# Substitutions in a minibinder against a bacterial pyridoxamine 5'-phosphate oxidase N-terminal domain-containing protein

Target sequence: MATLEMILNEAHTAVLATVDEKGRPHLRWMTPALIGGREGAVFAVTSPGFDKTRQLEKHPEVEWLFQTPLLDTVVMARGKINVLDNPSILAEVLESLGPYMHSFWRLQGEARDLVVLETIIEEAVCYWPLKGRKEVVSGW

Starting minibinder sequence: HLSEEEREFLRIDEELLKERLEYFRDMLREERRVFSEHIAEAKREGSPEAAELEELHRGADEFIKEQIADTKEALKFVRSQ

Modelled complex:
């Protein structure tokens, strides 16, 4: 958890891997957040598409890739993702992103619906590629 | 010294960093659009919110440009390996 928090404070972004309805993998950059009091989960805000929501409901197994920009530290985390329509959790996520990204997403959301993606982490690997170190973390 | 696994990771990472650059470039375009629209509306209405929106716009713009610059530096690093 501390390593993941450090990466997000430095890099602000991570890559989310999902599986579509045809079983094909897709990657995209996201701006995830960690919320105090909701440990073991990774949150993100996105503008939903109907197909994207259906894909996650059918194939909730996902993987996140977190890395510092210079690859000092990498975390790969697997879990199950939930799509939440919860204004209170949305507000918590936006608050954790800081005032500028909070304002951007709020204004974006006035023109488009927003949803929260909640990933319950089941397994993680921490990796330091330039030092050749690797640690498996399980039981989040 | 980098292992073969580490070198392979860096090659894949270059492609992800190119996508990260486009991610933030798209975000910058959207940030400028949504803030410009709301600032213009606030000014037309004479709302005191206009000044606050301009400050938030400046901060968001600088933050996103910072991410673009960091991504460019990361690309230089990966390509030099």
């Amino acid at each position: 958890m501390a390593t993941l928090e450090m990466i997000l404070n430095e890099a602000h972004t991570a890559v989310l891997a999902t599986v579509d309805e045809k079983g094909r993998p897709h990657l995209r950059w996201m701006t995830p957040a960690l919320i105090g009091g909701r440990e073991g989960a990774v949150f993100a805000v996105t503008s939903p598409g109907f197909d994207k929501t259906r894909q996650l409901e059918k194939h909730p197994e996902v993987e996140w890739l977190f890395q510092t920009p210079l690859l000092d530290t990498v975390v790969m985390a697997r879990g199950k993702i939930n799509v939440l329509d919860n204004p209170s959790i949305l507000a918590e996520v936006l608050e954790s992103l800081g005032p500028y990204m909070h304002s951007f997403w709020r204004l974006q959301g006035e023109a488009r619906d927003l949803v929260v993606l909640e990933t319950i982490i089941e397994e993680a690997v921490c990796y330091w590629p330039l030092k050749g170190r690797k640690e498996v973390v399980s039981g989040w | 010294h980098l292992s073969e696994e580490e070198r392979e990771f860096l090659r894949i990472d270059e492609e992800l960093l190119k996508e990260r650059l486009e991610y933030f470039r798209d975000m910058l375009r959207e940030e400028r659009r949504v803030f410009s629209e709301h600032i213009a509306e606030a000014k037309r209405e004479g709302s005191p919110e206009a000044a606050e929106l301009e400050e938030l716009h400046r901060g968001a713009d600088e933050f996103i440009k910072e991410q673009i610059a960091d991504t460019k530096e990361a690309l230089k690093f990966v390509r030099s390996q």

All structures and effects on binding described here were computed rather than measured, and are best read as plausible estimates.

## L56Y and A60G

The design carrying L56Y and A60G was predicted to bind worse than the starting sequence, which remained the current lead. On the binder's second helix, Leu56 had rested against target Tyr100 and Ser103, while Ala60 had grazed Tyr100 and Met101. The variant could not be placed reliably on the target. Tyrosine may have crowded the site, or glycine may have weakened the helix.

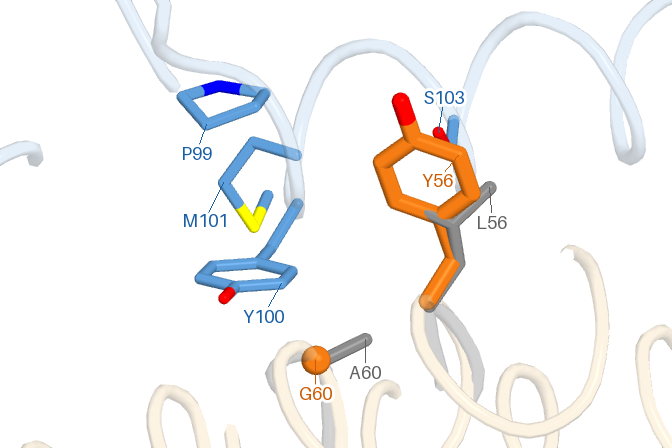
L56Y and A60G beside target Pro99, Tyr100, Met101 and Ser103, with old side chains in gray, new ones in orange and target residues in blue. Dashes in these pictures mark polar contacts in a single prediction; the discussion ignores those that don't recur across predictions.

## E5V and R33Y

For E5V with R33Y, predicted affinity was similar to that of the current lead, and neither was kept. Position 5, on the binder's first helix, made no persistent target contact with either side chain. Tyr33 removed a positive charge near target Arg112 but found no partner, so relieving that repulsion apparently mattered little.

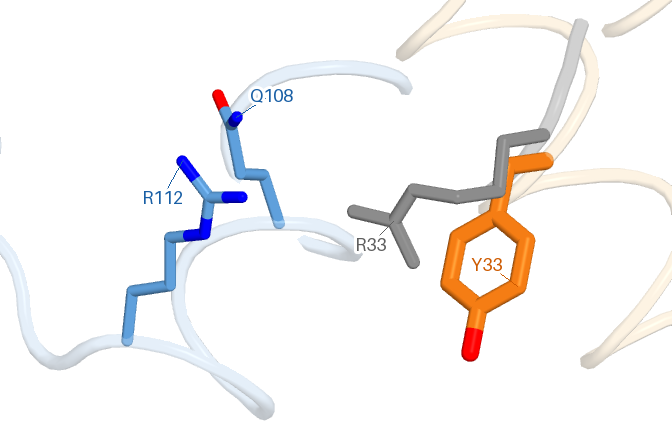
R33Y with target Gln108 and Arg112.

## R20H

With R20H in place, the modelled binder underperformed the current lead. Arg20, on the first helix, had hydrogen-bonded to target Thr13 and the backbone of Ala11 while lying against Trp29. No dependable binding mode emerged with histidine, whose short, rigid side chain probably could not span these partners.

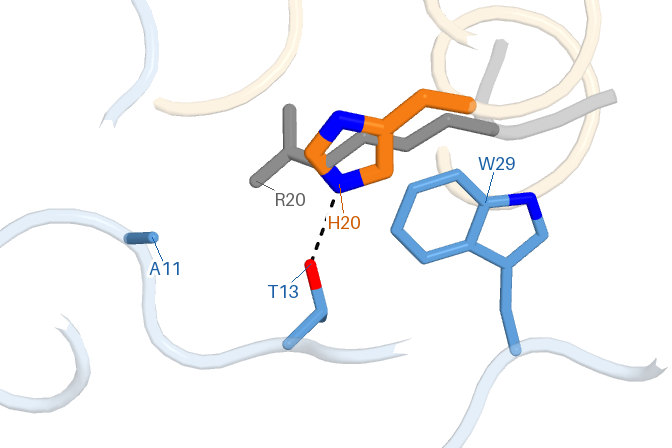
R20H with target Ala11, Thr13 and Trp29.

## Y23M and A74M

Combining Y23M and A74M gave what was probably a worse binder, according to the prediction. Binder Tyr23 had contacted target Trp29 and Met30 and hydrogen-bonded to Thr31, while Ala74, on the second helix, had sat against target Pro69. The variant's placement was uncertain. Losing the ring and hydroxyl at 23 and adding bulk at 74 were both plausible causes.

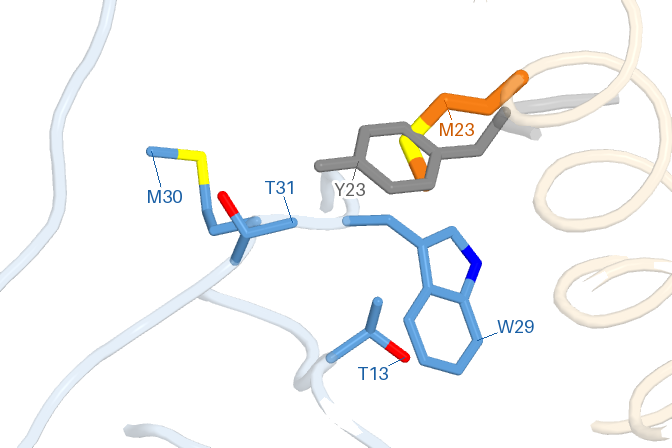
Y23M with target Thr13, Trp29, Met30 and Thr31.

## L10F and A60L

Predicted affinity rose with L10F and A60L, and this design became the current lead. Binder Phe10 retained the leucine's contact with target Leu71 and also reached Leu130. Where Ala60 had only brushed the target, Leu60 packed against Tyr100 and Phe104. Contacts from binder Phe35 to target Phe104 and binder Ile64 to target Met101 disappeared. Both larger side chains probably buried more hydrophobic surface, although their contributions could not be separated.

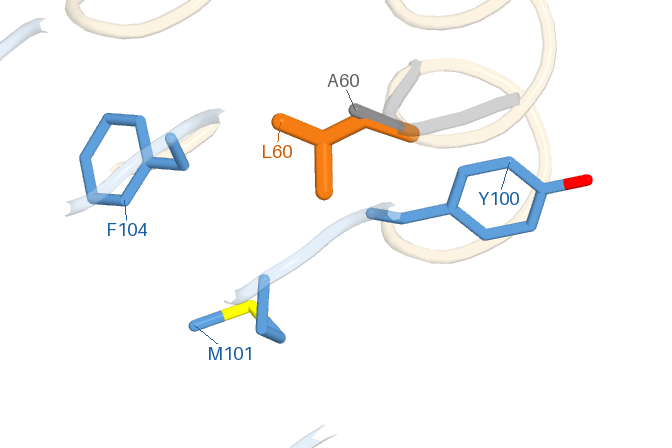
A60L with target Tyr100, Met101 and Phe104.

## D13Q

With D13Q added, the binder was expected to outbind the current lead, and replaced it. Like the aspartate, Gln13 on the first helix hydrogen-bonded to target Gln67 and lay against Leu71, so the contacts alone did not explain the gain. A neutral amide may have been less costly than a carboxylate to bury beside a leucine.

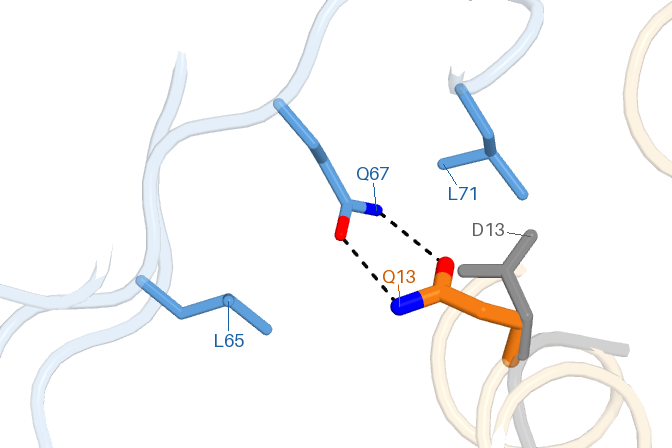
D13Q with target Leu65, Gln67 and Leu71.

## Q13M and L53H

The pair Q13M and L53H was predicted to weaken binding and was discarded. Binder Met13 still touched target Leu71 but could not sustain the hydrogen bond to Gln67. On the second helix, His53 gave up the leucine's marginal contact with target Leu107. Binder Tyr23 also lost its hydrogen bond to target Thr31. The result suggested that position 13 needed a polar tip, though His53 may have shared the cost.

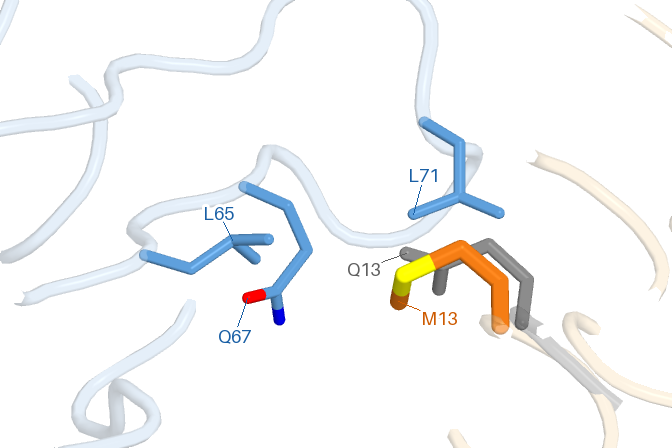
Q13M with target Leu65, Gln67 and Leu71.

## F24I and A74R

For F24I with A74R, computed affinity fell far below that of the current lead. Binder Phe24 had rested on target Thr13, and Ala74 had lightly touched the loop residues Pro69 and Leu70. The variant had no well-defined position on the target. Arginine may have been too large to fit beside this loop, but the loss of the ring at 24 could also have contributed.

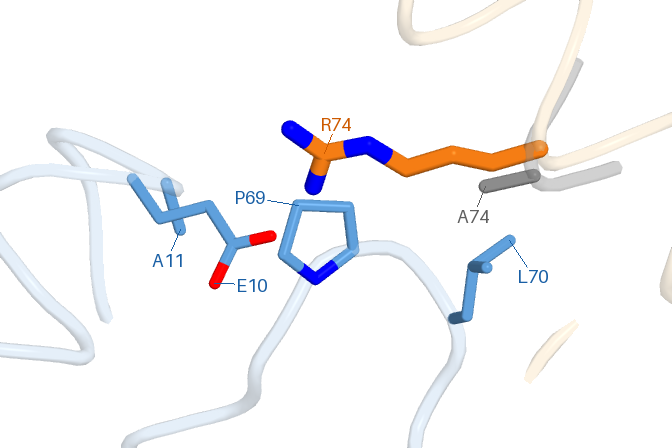
A74R with target Glu10, Ala11, Pro69 and Leu70.

## A74W

With A74W alone, the modelled binder fell far short of the current lead. The alanine's light contact with target Pro69 and Leu70 gave way to a complex that could not be predicted with confidence. Bulk at binder position 74 thus seemed sufficient to disrupt the fit, consistent with the methionine and arginine designs.

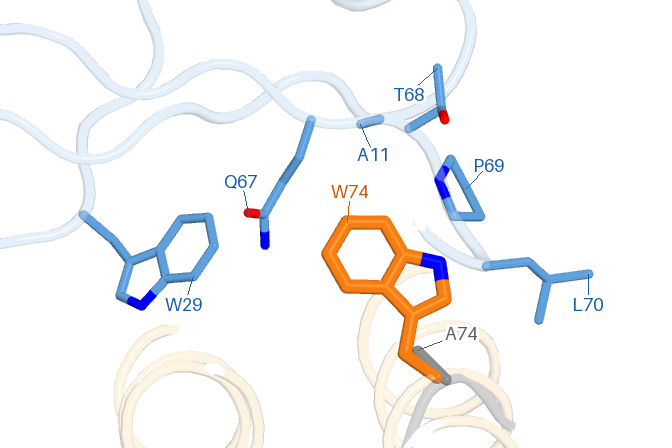
A74W with target Ala11, Trp29, Gln67, Thr68, Pro69 and Leu70.

## F35M and F77L

The design with F35M and F77L was a worse binder by prediction and was set aside. On the first helix, Met35 kept the phenylalanine's contact with target Leu107 but lost Ser103. On the second, Leu77 still met target Leu70. A new salt bridge joined binder Glu30 to target Arg112, but hydrogen bonds from binder Tyr23 and His38 to target Thr31 and Glu110, respectively, were lost. Poorer coverage of the target helix at 35 was one likely cause.

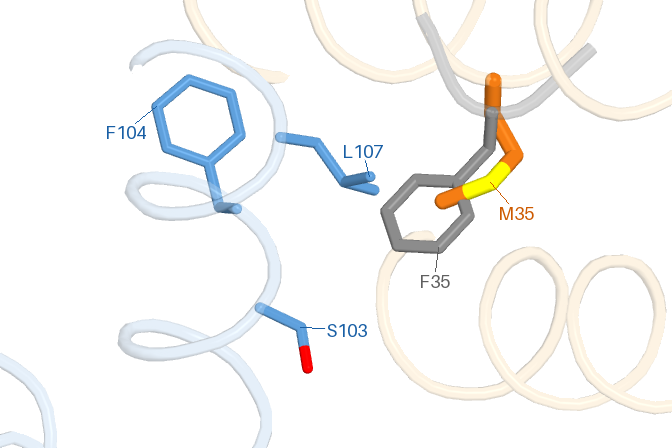
F35M with target Ser103, Phe104 and Leu107.

## F35I

Predicted affinity was lower with F35I than for the current lead. Like methionine, isoleucine touched target Leu107 without reaching Ser103, and the hydrogen bond from binder Tyr23 to target Thr31 again disappeared. This single substitution suggested that hydrophobicity was not enough, and that a broad ring was needed to bridge adjacent turns of the target helix.

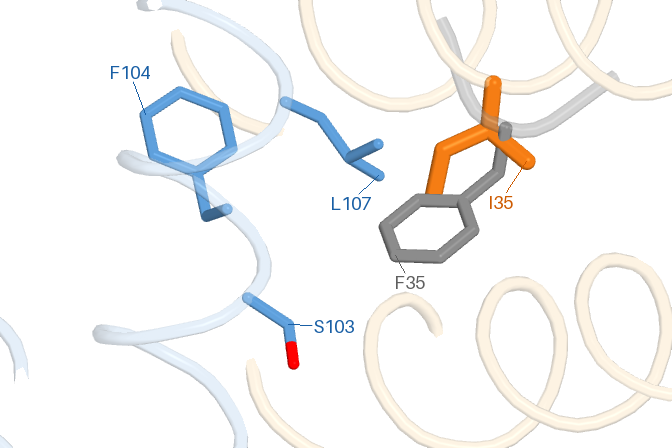
F35I with target Ser103, Phe104 and Leu107.

## E6Q and H38A

With E6Q and H38A in place, the binder was predicted to outbind the current lead, and both were carried forward. Binder Glu6 had scarcely reached target Pro129, whereas Gln6 hydrogen-bonded to the backbone of Pro129 and Leu130 and contacted Gly132. An amide can donate hydrogen bonds to backbone carbonyls, which a charged carboxylate cannot. Binder Ala38 still met target Leu107 but gave up the histidine's bond to Glu110.

Binder Phe10 also gained target Pro129, and binder Val34 gained Phe104, while binder Leu56 lost Ser103. The new backbone bonds offered a plausible explanation, though neither substitution was tested alone.

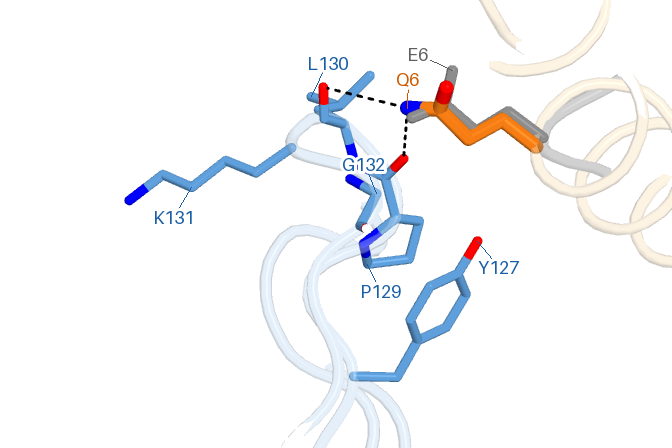
E6Q with target Tyr127, Pro129, Leu130, Lys131 and Gly132.

## F10L and L56I

Together, F10L and L56I gave a far worse predicted binder than the current lead. Binder Phe10 had covered target Leu71, Pro129 and Leu130, but leucine only skimmed Leu71, and neighbouring Gln6 lost contact with target Gly132. At binder position 56, isoleucine kept target Tyr100 and exchanged Pro99 for Ser103. The vacated space at 10 seemed the likelier cause, although a branched residue at 56 may also have strained the helix.

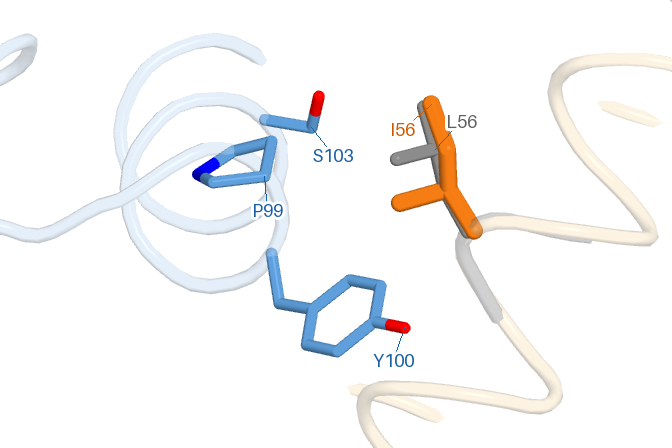
L56I with target Pro99, Tyr100 and Ser103.

## E22A and D70S

For E22A with D70S, computed affinity was about that of the current lead, which was retained. Binder position 22 formed no lasting target contact before or after, and Ser70 gained only a glancing one with target Pro69. Binder Tyr23 lost a hydrogen bond to the backbone of target Thr31 without evident penalty. Both acidic residues seemed peripheral to binding.

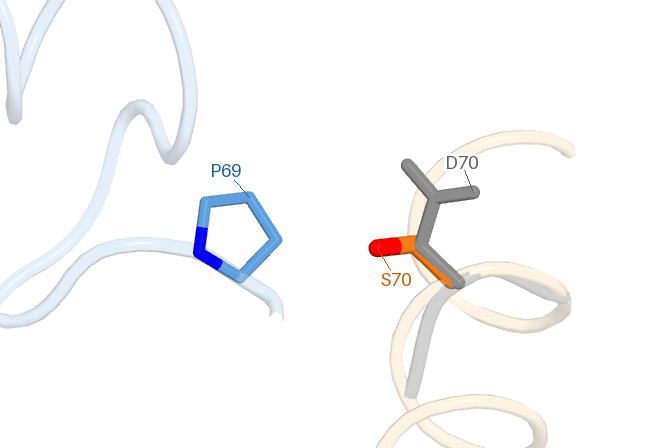
D70S with target Pro69.

## F9N and E30Y

With F9N and E30Y, the modelled binder greatly underperformed the current lead. On the first helix, Phe9 had nestled against target Val74, Tyr127 and Pro129, and Glu30 had lain along target Phe104. No reliable complex was obtained. A small polar asparagine probably suited that hydrophobic patch poorly, but crowding by Tyr30 could not be excluded.

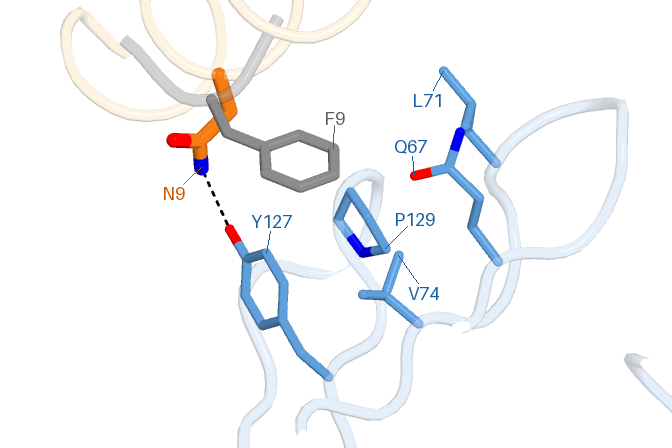
F9N with target Gln67, Leu71, Val74, Tyr127 and Pro129.

## E66R and A74S

The pair E66R and A74S was predicted to be roughly neutral and was not adopted. Binder position 66 had no consistent target partner with either charge. Binder Ser74 hydrogen-bonded to the backbone of target Pro69, while binder Gln6 lost its bond to the backbone of Leu130. Serine's acceptance, in contrast to tryptophan, supported a size limit at 74.

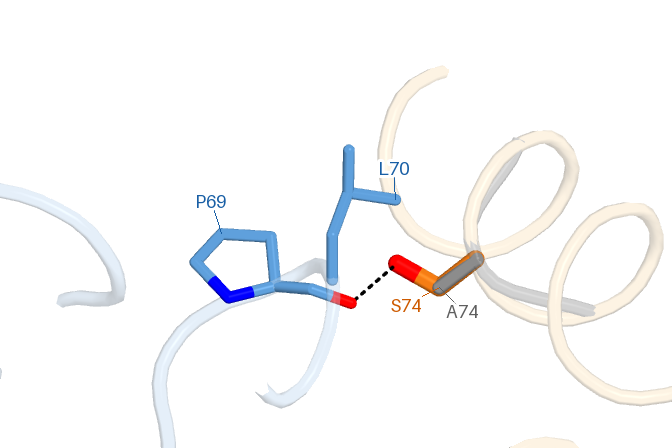
A74S with target Pro69 and Leu70.

## L16E

Predicted affinity dropped with L16E relative to the current lead. The backbone hydrogen bond between this first-helix position and target Trp29 survived, but the leucine's packing against target Val15 did not. Glutamate probably sacrificed hydrophobic contact while bringing a charge to a nonpolar strand surface.

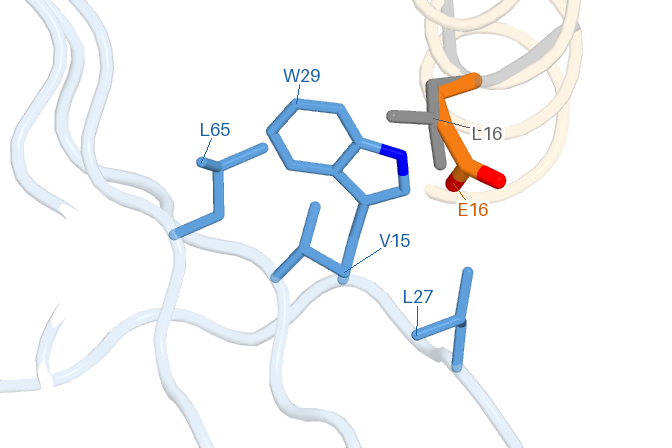
L16E with target Val15, Leu27, Trp29 and Leu65.

## R20Q

With R20Q in place, the binder was expected to bind less well than the current lead. Gln20 preserved the hydrogen bond to target Thr13 and the contact with Trp29, but not the bond to the Ala11 backbone. Binder Tyr23 lost its bond to the backbone of target Thr31, and binder Glu30 gained one to target Gln108. Taken with the histidine result, this suggested that arginine's length and guanidinium group were needed to engage Ala11 and Thr13 together.

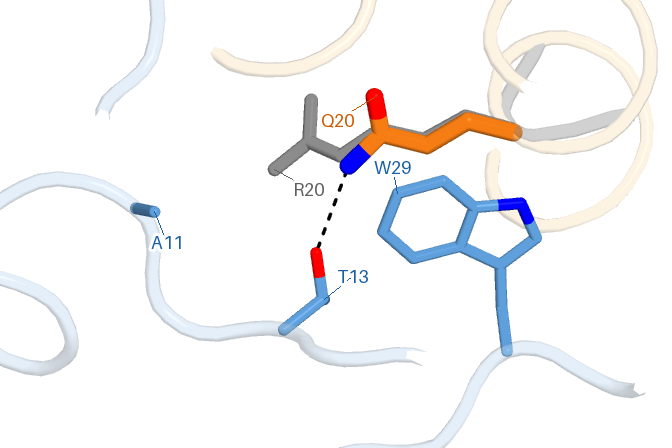
R20Q with target Ala11, Thr13 and Trp29.

## The best design and the target's preferences

The best design combined E6Q, L10F, D13Q, H38A and A60L. It had a confidently modelled interface and was predicted to bind far better than the starting minibinder.

Final sequence: HLSEEQREFFRIQEELLKERLEYFRDMLREERRVFSEAIAEAKREGSPEAAELEELHRGLDEFIKEQIADTKEALKFVRSQ

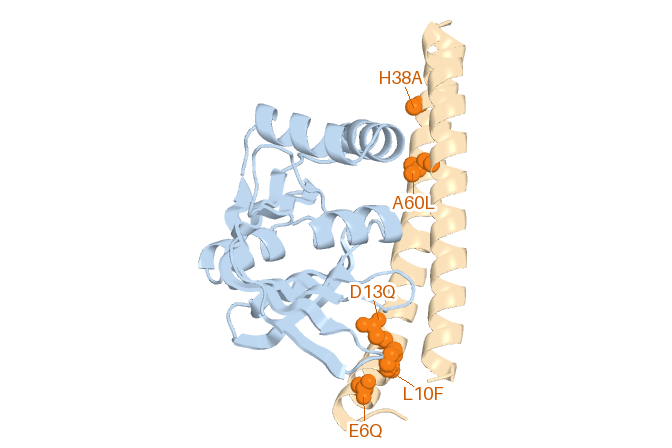
The final complex, with the target in pale blue, the binder in pale orange and side chains that differ from the start as orange spheres.

The predictions favored large hydrophobic side chains on two target surfaces. Binder Phe9 and Phe10 covered the patch formed by Leu71, Val74, Tyr127, Pro129 and Leu130, while binder Phe35, Leu56 and Leu60 lay along the target helix from Pro99 to Leu107. Binder Leu16 supplied further nonpolar contact with target Val15. Among these positions, only 16 and 35 were tested by single substitutions.

Polar groups were favored where they reached a specific partner. Binder Arg20 spanned target Ala11 and Thr13, Gln13 met target Gln67, and Gln6 engaged the backbone of target Pro129 and Leu130. Binder Tyr23, less directly tested, combined packing on target Trp29 with hydrogen bonding to Thr31.

The predictions argued against bulk at binder position 74, where alanine or serine fitted, against acidic residues at 13 and 16, and against shortening Arg20 or removing the ring at 35. Paired substitutions suggested keeping the rings at 9 and 10 as well. Changing charges at binder positions 5, 22, 33, 66 and 70 offered little predicted benefit.